Substitutions in a minibinder against a fungal J domain

The starting design is a helical minibinder of 82 residues, set against the J domain of J domain-containing protein 1 from Eremothecium gossypii. All structures here are computed, so every effect on binding is a prediction rather than a measurement.

Target sequence: TPYEVLGLVKTGVDARQLKKRYHELAKLYHPDTAGAAQQGLGEHERLRRFKLVNEAYALLSDASRRRMYDMYA

Starting design: SAEAIDALFAEGKKIHAKAMKIGKKKSVKAALKFVKKETKKLTKEIKKDPDEVLGEKMLEITPLLKRYAERQLRKLERELKQ

In silico complex, binder last:
Amino acid sequence: TPYEVLGLVKTGVDARQLKKRYHELAKLYHPDTAGAAQQGLGEHERLRRFKLVNEAYALLSDASRRRMYDMYA
Amino acid sequence: SAEAIDALFAEGKKIHAKAMKIGKKKSVKAALKFVKKETKKLTKEIKKDPDEVLGEKMLEITPLLKRYAERQLRKLERELKQ
Repeated sequence: TPYEVLGLVKTGVDARQLKKRYHELAKLYHPDTAGAAQQGLGEHERLRRFKLVNEAYALLSDASRRRMYDMYA
Repeated sequence: SAEAIDALFAEGKKIHAKAMKIGKKKSVKAALKFVKKETKKLTKEIKKDPDEVLGEKMLEITPLLKRYAERQLRKLERELKQ
């Protein structure tokens, strides 16, 4: 789920927590900022995870989009 | 991308509205067939997308849209039997 991608549970997560977690993970996997923080991931897997984080945040960061997803889930 | 996700939800909304209309005018059985057909078509279209990650995310959402429609149609069926 997009919550799992961000390492979060659905309940009790507000917009500030989403944004904070997104920035942490984006920094971890981003090609420009992934330095010593990366845990030995290959470039392909790191870029894949970076894209997954971006798509999860795109889904959950908009209140309307998040509401739609949560309704269907 | 956000646009692709928004389009997916918009399409799901159209499918659900039409399924309810079919369920009320024809039958819930016909509406369930419509939902199955449209979500299968949607899955096929998503698989044509070259963006593997976006495609994976959209394919995760598509069965949720189907299950939601099925739940609403089962609710309608119960109401019509009363």

The binder meets the target mainly through helices 1 and 3. On helix 1, Ile5 rests on target Leu59, Asp6 forms a salt bridge with target Arg65, and Phe9 sits among target Leu59, Arg65, Met68, Tyr69 and Tyr72. Just ahead of that helix, Ser1 makes a backbone hydrogen bond to target Glu55.

On helix 3, Val53 touches target Lys51 and Leu52, while Glu56 pairs with target Arg48. Farther along, the binder's Ile61, Leu64, Leu65 and Tyr68 cover a patch formed by target Tyr69, Met71, Tyr72 and Ala73. Each round makes substitutions in the binder, starting from the best design so far, and is judged against that design.

1. Q: What do Asp6Tyr, Leu54Val and Glu60Asp do together? A: The design ranks lower, and the starting sequence stays. Tyrosine at position 6 cannot supply the negative charge that pairs with target Arg65, a plausible cost. Binder Leu54 only grazes target Glu55 beforehand, and Glu60 has no lasting contact. The variant has no reliable placement on the target, so the cause remains open.

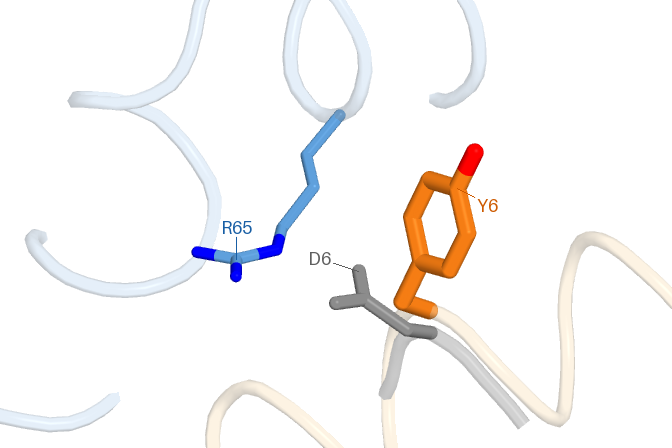
Asp6Tyr beside target Arg65, with the old side chain in gray, the new one in orange and the target in blue. Here and below, any dashes link polar atoms that lie close in one sampled model; the discussion ignores those that don't recur across predictions.

2. Q: How does the design fare with Ile5Phe and Leu32Ile? A: Predicted binding is stronger, and both carry forward. Where Ile5 touches only target Leu59, Phe5 also reaches target Ala58 and Arg65. Position 32, on helix 2, stays out of contact, so the ring's broader packing is the likelier explanation, although it is not tested alone. Elsewhere, binder Leu54 settles against target Glu55 and binder Ile61 against target Leu59. The gain comes despite binder Leu64 leaving target Tyr69 and binder Asp51 approaching the like charge of target Glu55.

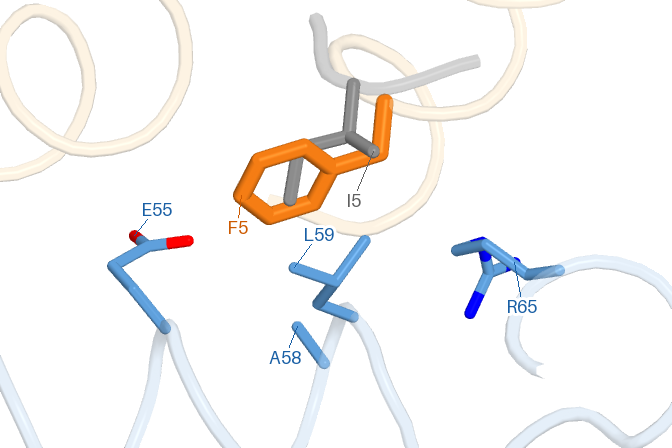
Ile5Phe with target Glu55, Ala58, Leu59 and Arg65.

3. Q: What about Ser1Tyr by itself? A: It scores far below the best design so far and is dropped. Ser1 bonds to target Glu55 through the backbone, which tyrosine could in principle also do, yet the variant finds no dependable position on the target. A bulky ring may simply fit poorly at this end of the binder.

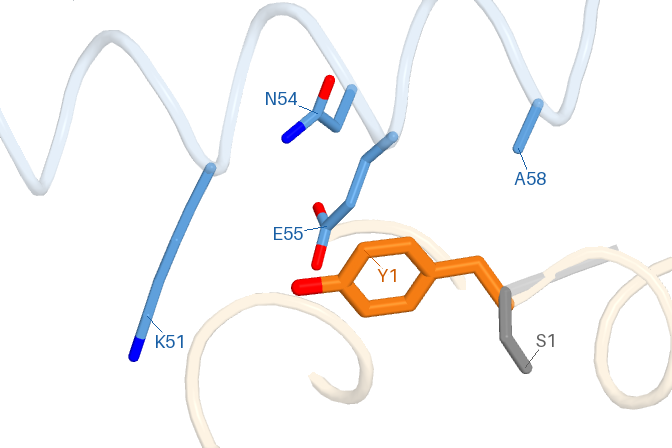
Ser1Tyr with target Lys51, Asn54, Glu55 and Ala58.

4. Q: Where do Phe5Ile and Arg71Pro leave the design? A: It ranks far lower, so neither is kept. The first removes the ring lying on target Ala58, Leu59 and Arg65. Binder Arg71 has no stable contact to lose, but proline lacks the backbone hydrogen that a helix relies on and may distort helix 3. The resulting complex is too uncertain to show either effect.

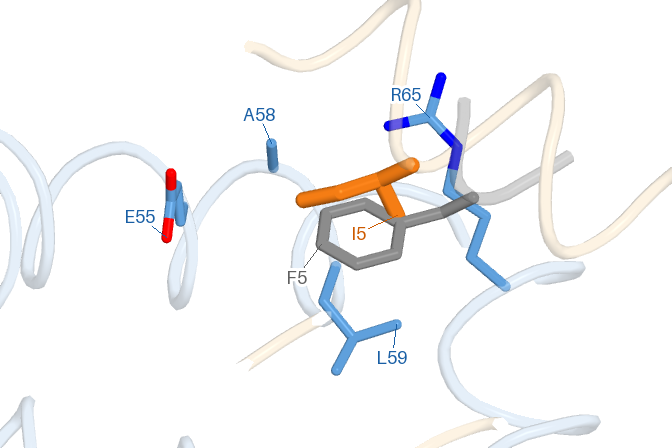
Phe5Ile with target Glu55, Ala58, Leu59 and Arg65.

5. Q: What is the effect of Leu65Ile alone? A: The modelled interaction gets stronger, making this the best design so far. Both side chains lie against target Tyr72 from helix 3, so the contacts do not explain the gain. Isoleucine is the same size but branches closer to the backbone, which may give a snugger fit.

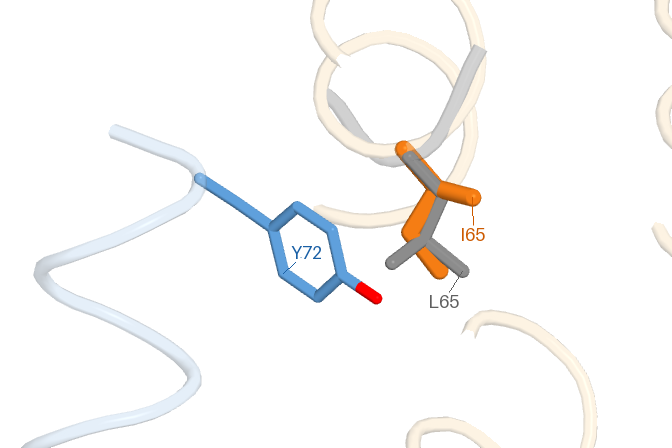
Leu65Ile beside target Tyr72.

6. Q: How do Ser1Ala, Asp6Phe and Leu64Pro compare? A: Together they are expected to hurt badly, and all are discarded. No trustworthy arrangement of the complex emerges. Phenylalanine cannot keep the salt bridge to target Arg65, and proline may bend helix 3 just where Leu64 meets target Tyr72 and Ala73. Alanine could retain the backbone bond to target Glu55, but its own effect is hidden.

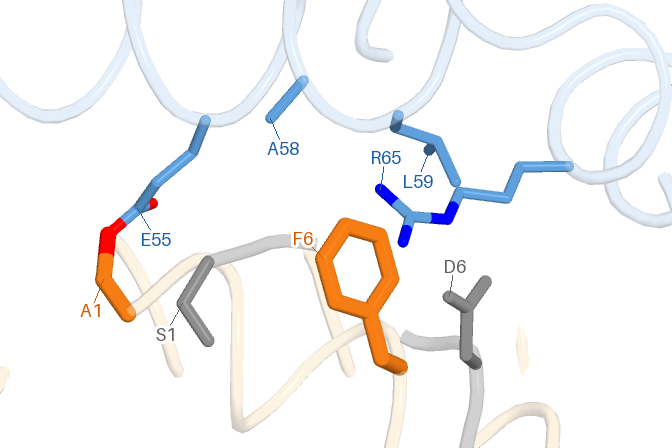
Asp6Phe and Ser1Ala with target Glu55, Ala58, Leu59 and Arg65.

7. Q: What comes of Lys57Phe, Met58Leu and Glu60Tyr? A: The design ranks higher, and all three are kept. On helix 3, Lys57 touches only target Leu52, whereas Phe57 also reaches target Pro2, Glu55 and Ala56. Position 60 goes from having no regular partner to laying a tyrosine against target Thr1, Pro2 and Tyr69. Position 58 stays off the interface. Rings probably suit this largely nonpolar surface better than charged side chains do, though no single substitution can claim the gain.

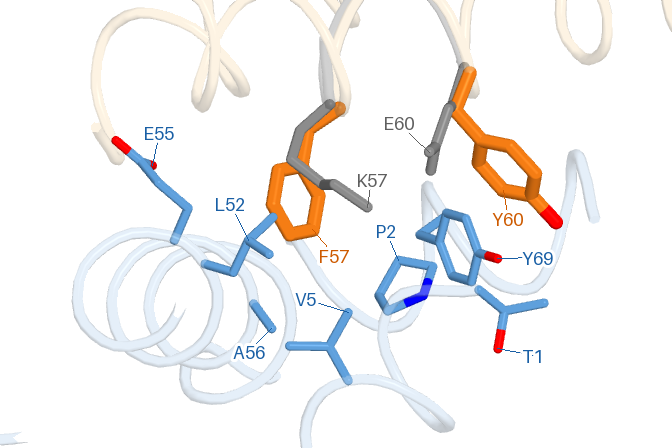
Lys57Phe and Glu60Tyr with target Thr1, Pro2, Val5, Leu52, Glu55, Ala56 and Tyr69.

8. Q: What happens when Phe5Ile is paired with Ile65Phe? A: Predicted binding is weaker, and the pair is set aside. Ile5 keeps target Ala58 and Leu59 but lets go of target Glu55 and Arg65, while Phe65 reaches nothing beyond target Tyr72. Other contacts shuffle, with target Leu59 now meeting binder Phe57 instead of Ile61. The shorter reach at position 5 fits round 2, but Phe65 may share the blame.

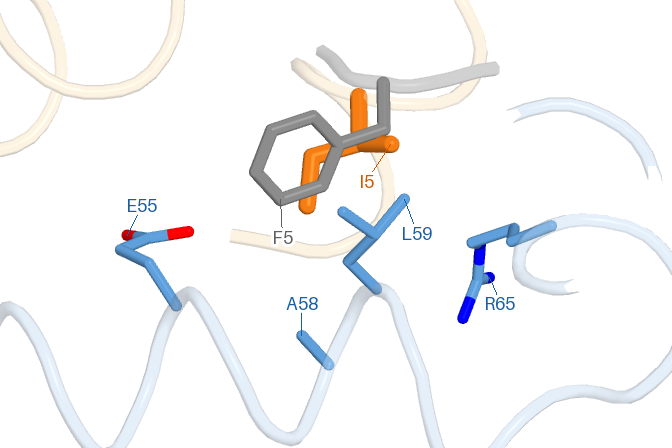
Phe5Ile among target Glu55, Ala58, Leu59 and Arg65.

9. Q: How does the binder respond to Glu56Asp, Phe57Tyr and Tyr60Trp? A: The modelled interaction gets much weaker, and none carries forward. Asp56, a carbon shorter than glutamate, loses the salt bridge to target Arg48. Trp60 touches target Thr1 but no longer Pro2 or Tyr69, and binder Ser1 loses its bond to target Glu55. Tyr57 keeps the old packing and adds a hydrogen bond to the backbone of target Leu52, apparently too little to compensate. Even chemically similar replacements can be costly together.

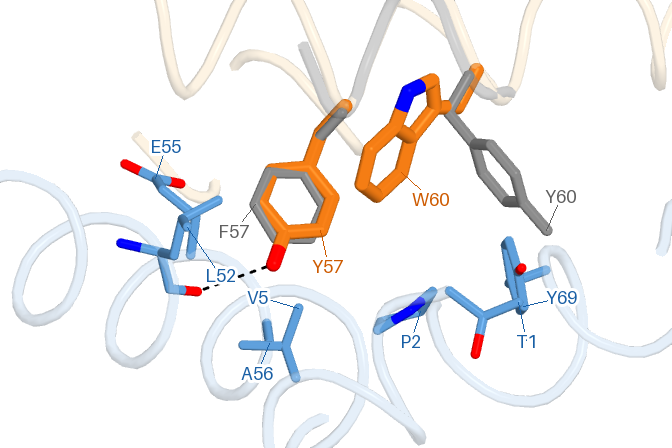
Phe57Tyr and Tyr60Trp with target Thr1, Pro2, Leu52, Glu55, Ala56 and Tyr69.

10. Q: What follows from Tyr60Ser, Ile61Tyr and Tyr68Met? A: This variant ranks far lower and is not kept. Its placement is uncertain, leaving only the old contacts as clues. Serine is probably too small to span target Thr1, Pro2 and Tyr69, while tyrosine at 61 may crowd target Leu59 and Tyr69. Methionine also removes the ring beside target Met71 and Tyr72.

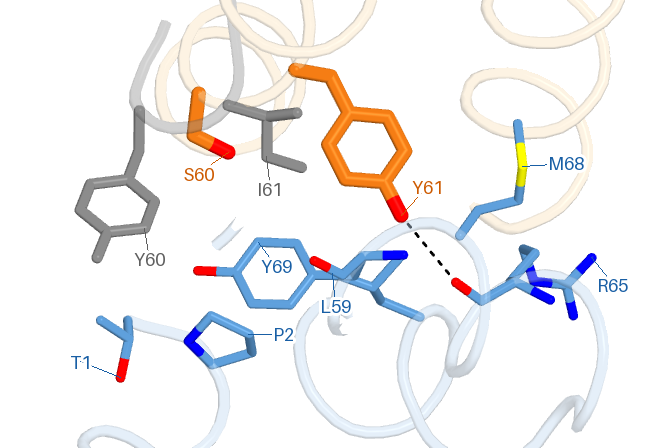
Ile61Tyr and Tyr60Ser with target Thr1, Pro2, Leu59, Arg65, Met68 and Tyr69.

11. Q: And Phe5Tyr with Leu64Ile and Tyr68Met? A: The combination scores below the best design so far, which stays in place. Tyr5 hydrogen bonds to target Glu55 but leaves target Arg65. Ile64 adds target Tyr69, and the binder's new Met68 trades target Met71 for target Met68. Meanwhile, the unchanged binder Phe9 loses target Leu59, Tyr69 and Tyr72. That loss of central packing may outweigh the new contacts.

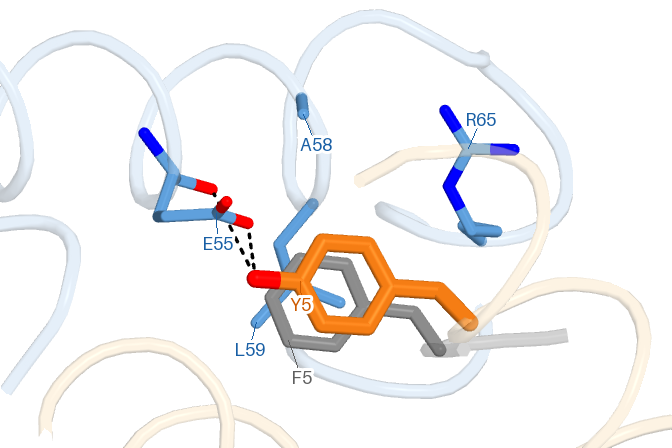
Phe5Tyr with target Glu55, Ala58, Leu59 and Arg65.

12. Q: What does Phe57Leu do on its own? A: Predicted binding is about the same, and Phe57 stays. Leucine holds on to target Leu52 and Glu55 while giving up target Pro2 and Ala56. The ring's extra reach therefore seems to add little, and a smaller hydrophobic side chain can serve here.

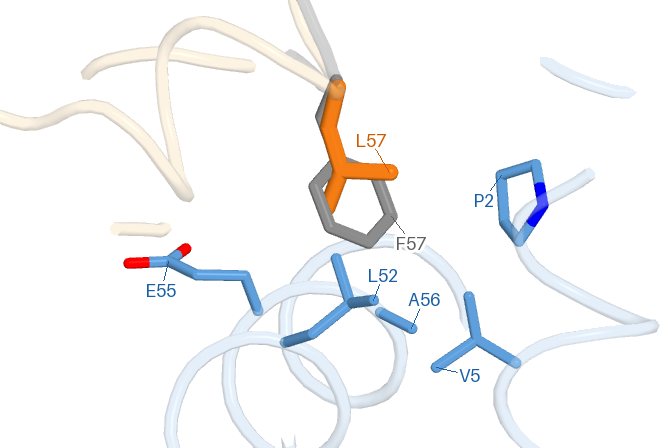
Phe57Leu with target Pro2, Val5, Leu52, Glu55 and Ala56.

13. Q: How do Phe9Tyr and Leu64Met turn out? A: They are expected to hurt a great deal and are dropped. Phe9 is surrounded by target Leu59, Arg65, Met68, Tyr69 and Tyr72, where an added hydroxyl might lack room or a bonding partner. Flexible methionine could also sit less well than leucine on target Tyr72 and Ala73. Without a credible model of the complex, both ideas remain guesses.

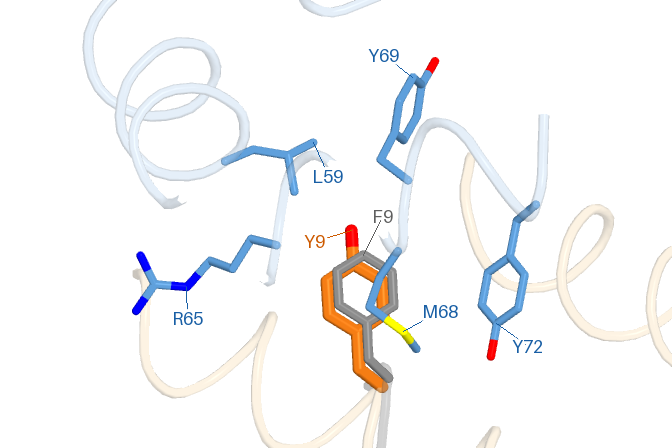
Phe9Tyr with target Leu59, Arg65, Met68, Tyr69 and Tyr72.

14. Q: What is the result of Phe9Ile, Val53Phe and Phe57Asn? A: Predicted binding is far weaker, so the best design so far is unchanged. The variant cannot be placed with confidence. Isoleucine may underfill the site of binder Phe9, phenylalanine adds bulk beside target Lys51 and Leu52, and asparagine puts a polar group by target Leu52. Any of these could contribute.

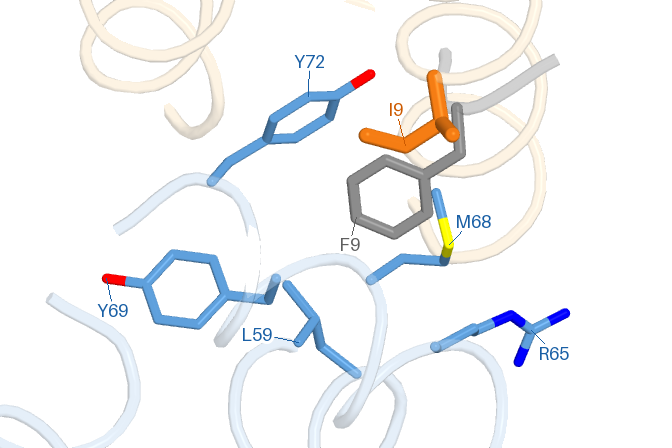
Phe9Ile with target Leu59, Arg65, Met68, Tyr69 and Tyr72.

15. Q: Which way do Leu54Arg and Arg67Tyr move the design? A: It ranks lower, and both are left behind. Leu54 leans on target Glu55, and Arg67 hydrogen bonds to the backbone of target Tyr72 and Ala73. Neither replacement keeps a consistent contact, which probably explains the decline, even though binder Val53 picks up target Glu55. Placing an arginine near a glutamate does not guarantee a salt bridge.

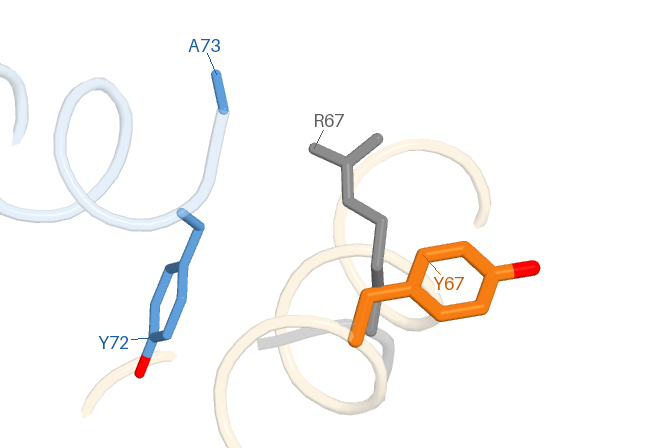
Arg67Tyr with target Tyr72 and Ala73.

16. Q: How does Ile65Lys fare alone? A: The modelled interaction becomes far weaker, and Ile65 stays. Lysine still lies against target Tyr72, so the contacts by themselves do not account for this. A likely cost is tucking a charged group into a spot that suits a hydrophobic one.

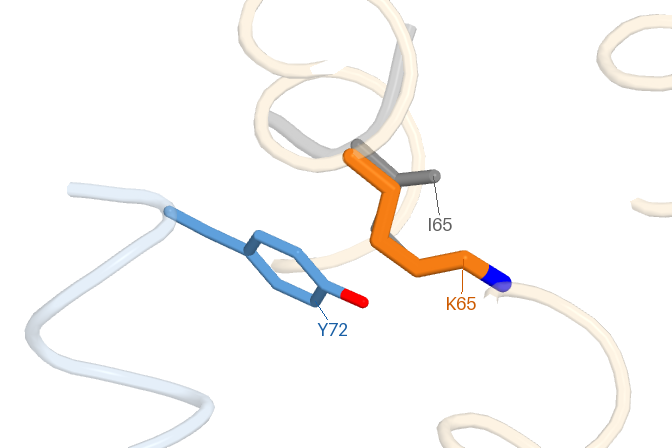
Ile65Lys beside target Tyr72.

17. Q: What do Phe9Trp, Tyr60Glu and Tyr68Asp bring? A: The variant scores far below the best design so far and is discarded. It has no convincing bound arrangement. Tryptophan may be too large for the site between target Leu59 and Tyr72. The two acids replace rings that cover target Thr1, Pro2 and Tyr69 in one place and target Met71 and Tyr72 in another, surfaces probably ill suited to charge.

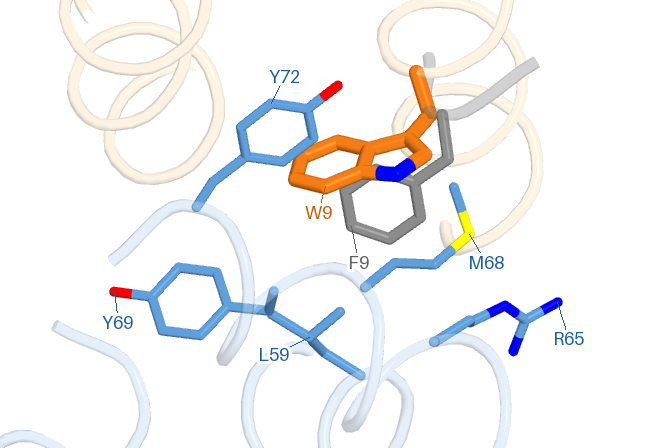
Phe9Trp with target Leu59, Arg65, Met68, Tyr69 and Tyr72.

18. Q: What happens with Asp6Ser and Phe57His? A: The design ranks far lower, and neither is adopted. Ser6 merely brushes target Arg65, and the salt bridge is gone. His57 keeps target Leu52, Glu55 and Ala56 and bonds to the backbone of that leucine, but loses target Pro2. Round 12 gives up Pro2 without clear cost, so the missing salt bridge or histidine's polarity is the likelier cause.

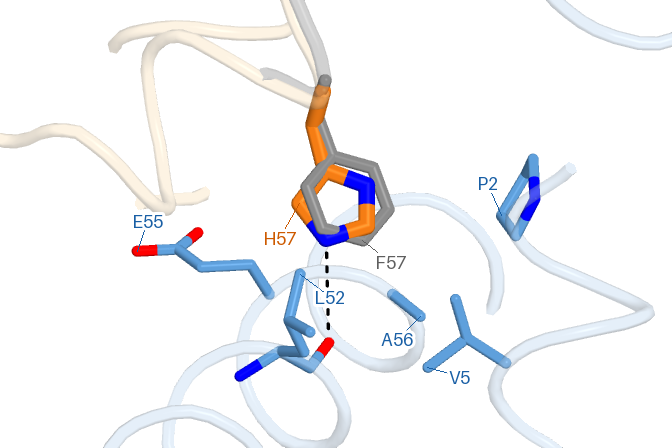
Phe57His with target Pro2, Val5, Leu52, Glu55 and Ala56.

The best design overall comes from round 7 and carries Ile5Phe, Leu32Ile, Lys57Phe, Met58Leu, Glu60Tyr and Leu65Ile. It ranks far higher than the start, and its interface is predicted with confidence.

Final design: SAEAFDALFAEGKKIHAKAMKIGKKKSVKAAIKFVKKETKKLTKEIKKDPDEVLGEFLLYITPLIKRYAERQLRKLERELKQ

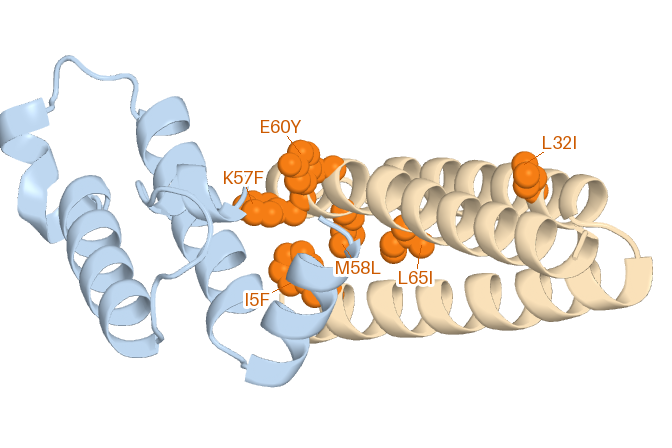
The whole final complex, with the target in pale blue, the binder in pale orange and the side chains that differ from the start as orange spheres.

Against this target, the predictions favor a broad hydrophobic face built from helices 1 and 3. On helix 1, that means phenylalanine at position 5, over target Ala58 and Leu59, and at position 9, among target Leu59, Met68, Tyr69 and Tyr72. On helix 3, it means phenylalanine or leucine at 57 against target Leu52, tyrosine at 60 by target Pro2 and Tyr69, and isoleucine at 65 against target Tyr72. Binder Ile61, Leu64 and Tyr68 complete the face.

Around it, the favored design keeps polar links: Asp6 to target Arg65, Glu56 to target Arg48, Arg67 to the backbone at the target's end, and a small Ser1 by target Glu55. The clearest things to avoid are tyrosine at 1 and lysine at 65, each tested alone. Combined substitutions argue more tentatively against proline in helix 3, replacing Phe9, giving up the salt bridges, or trading hydrophobic packing for an extra hydrogen bond.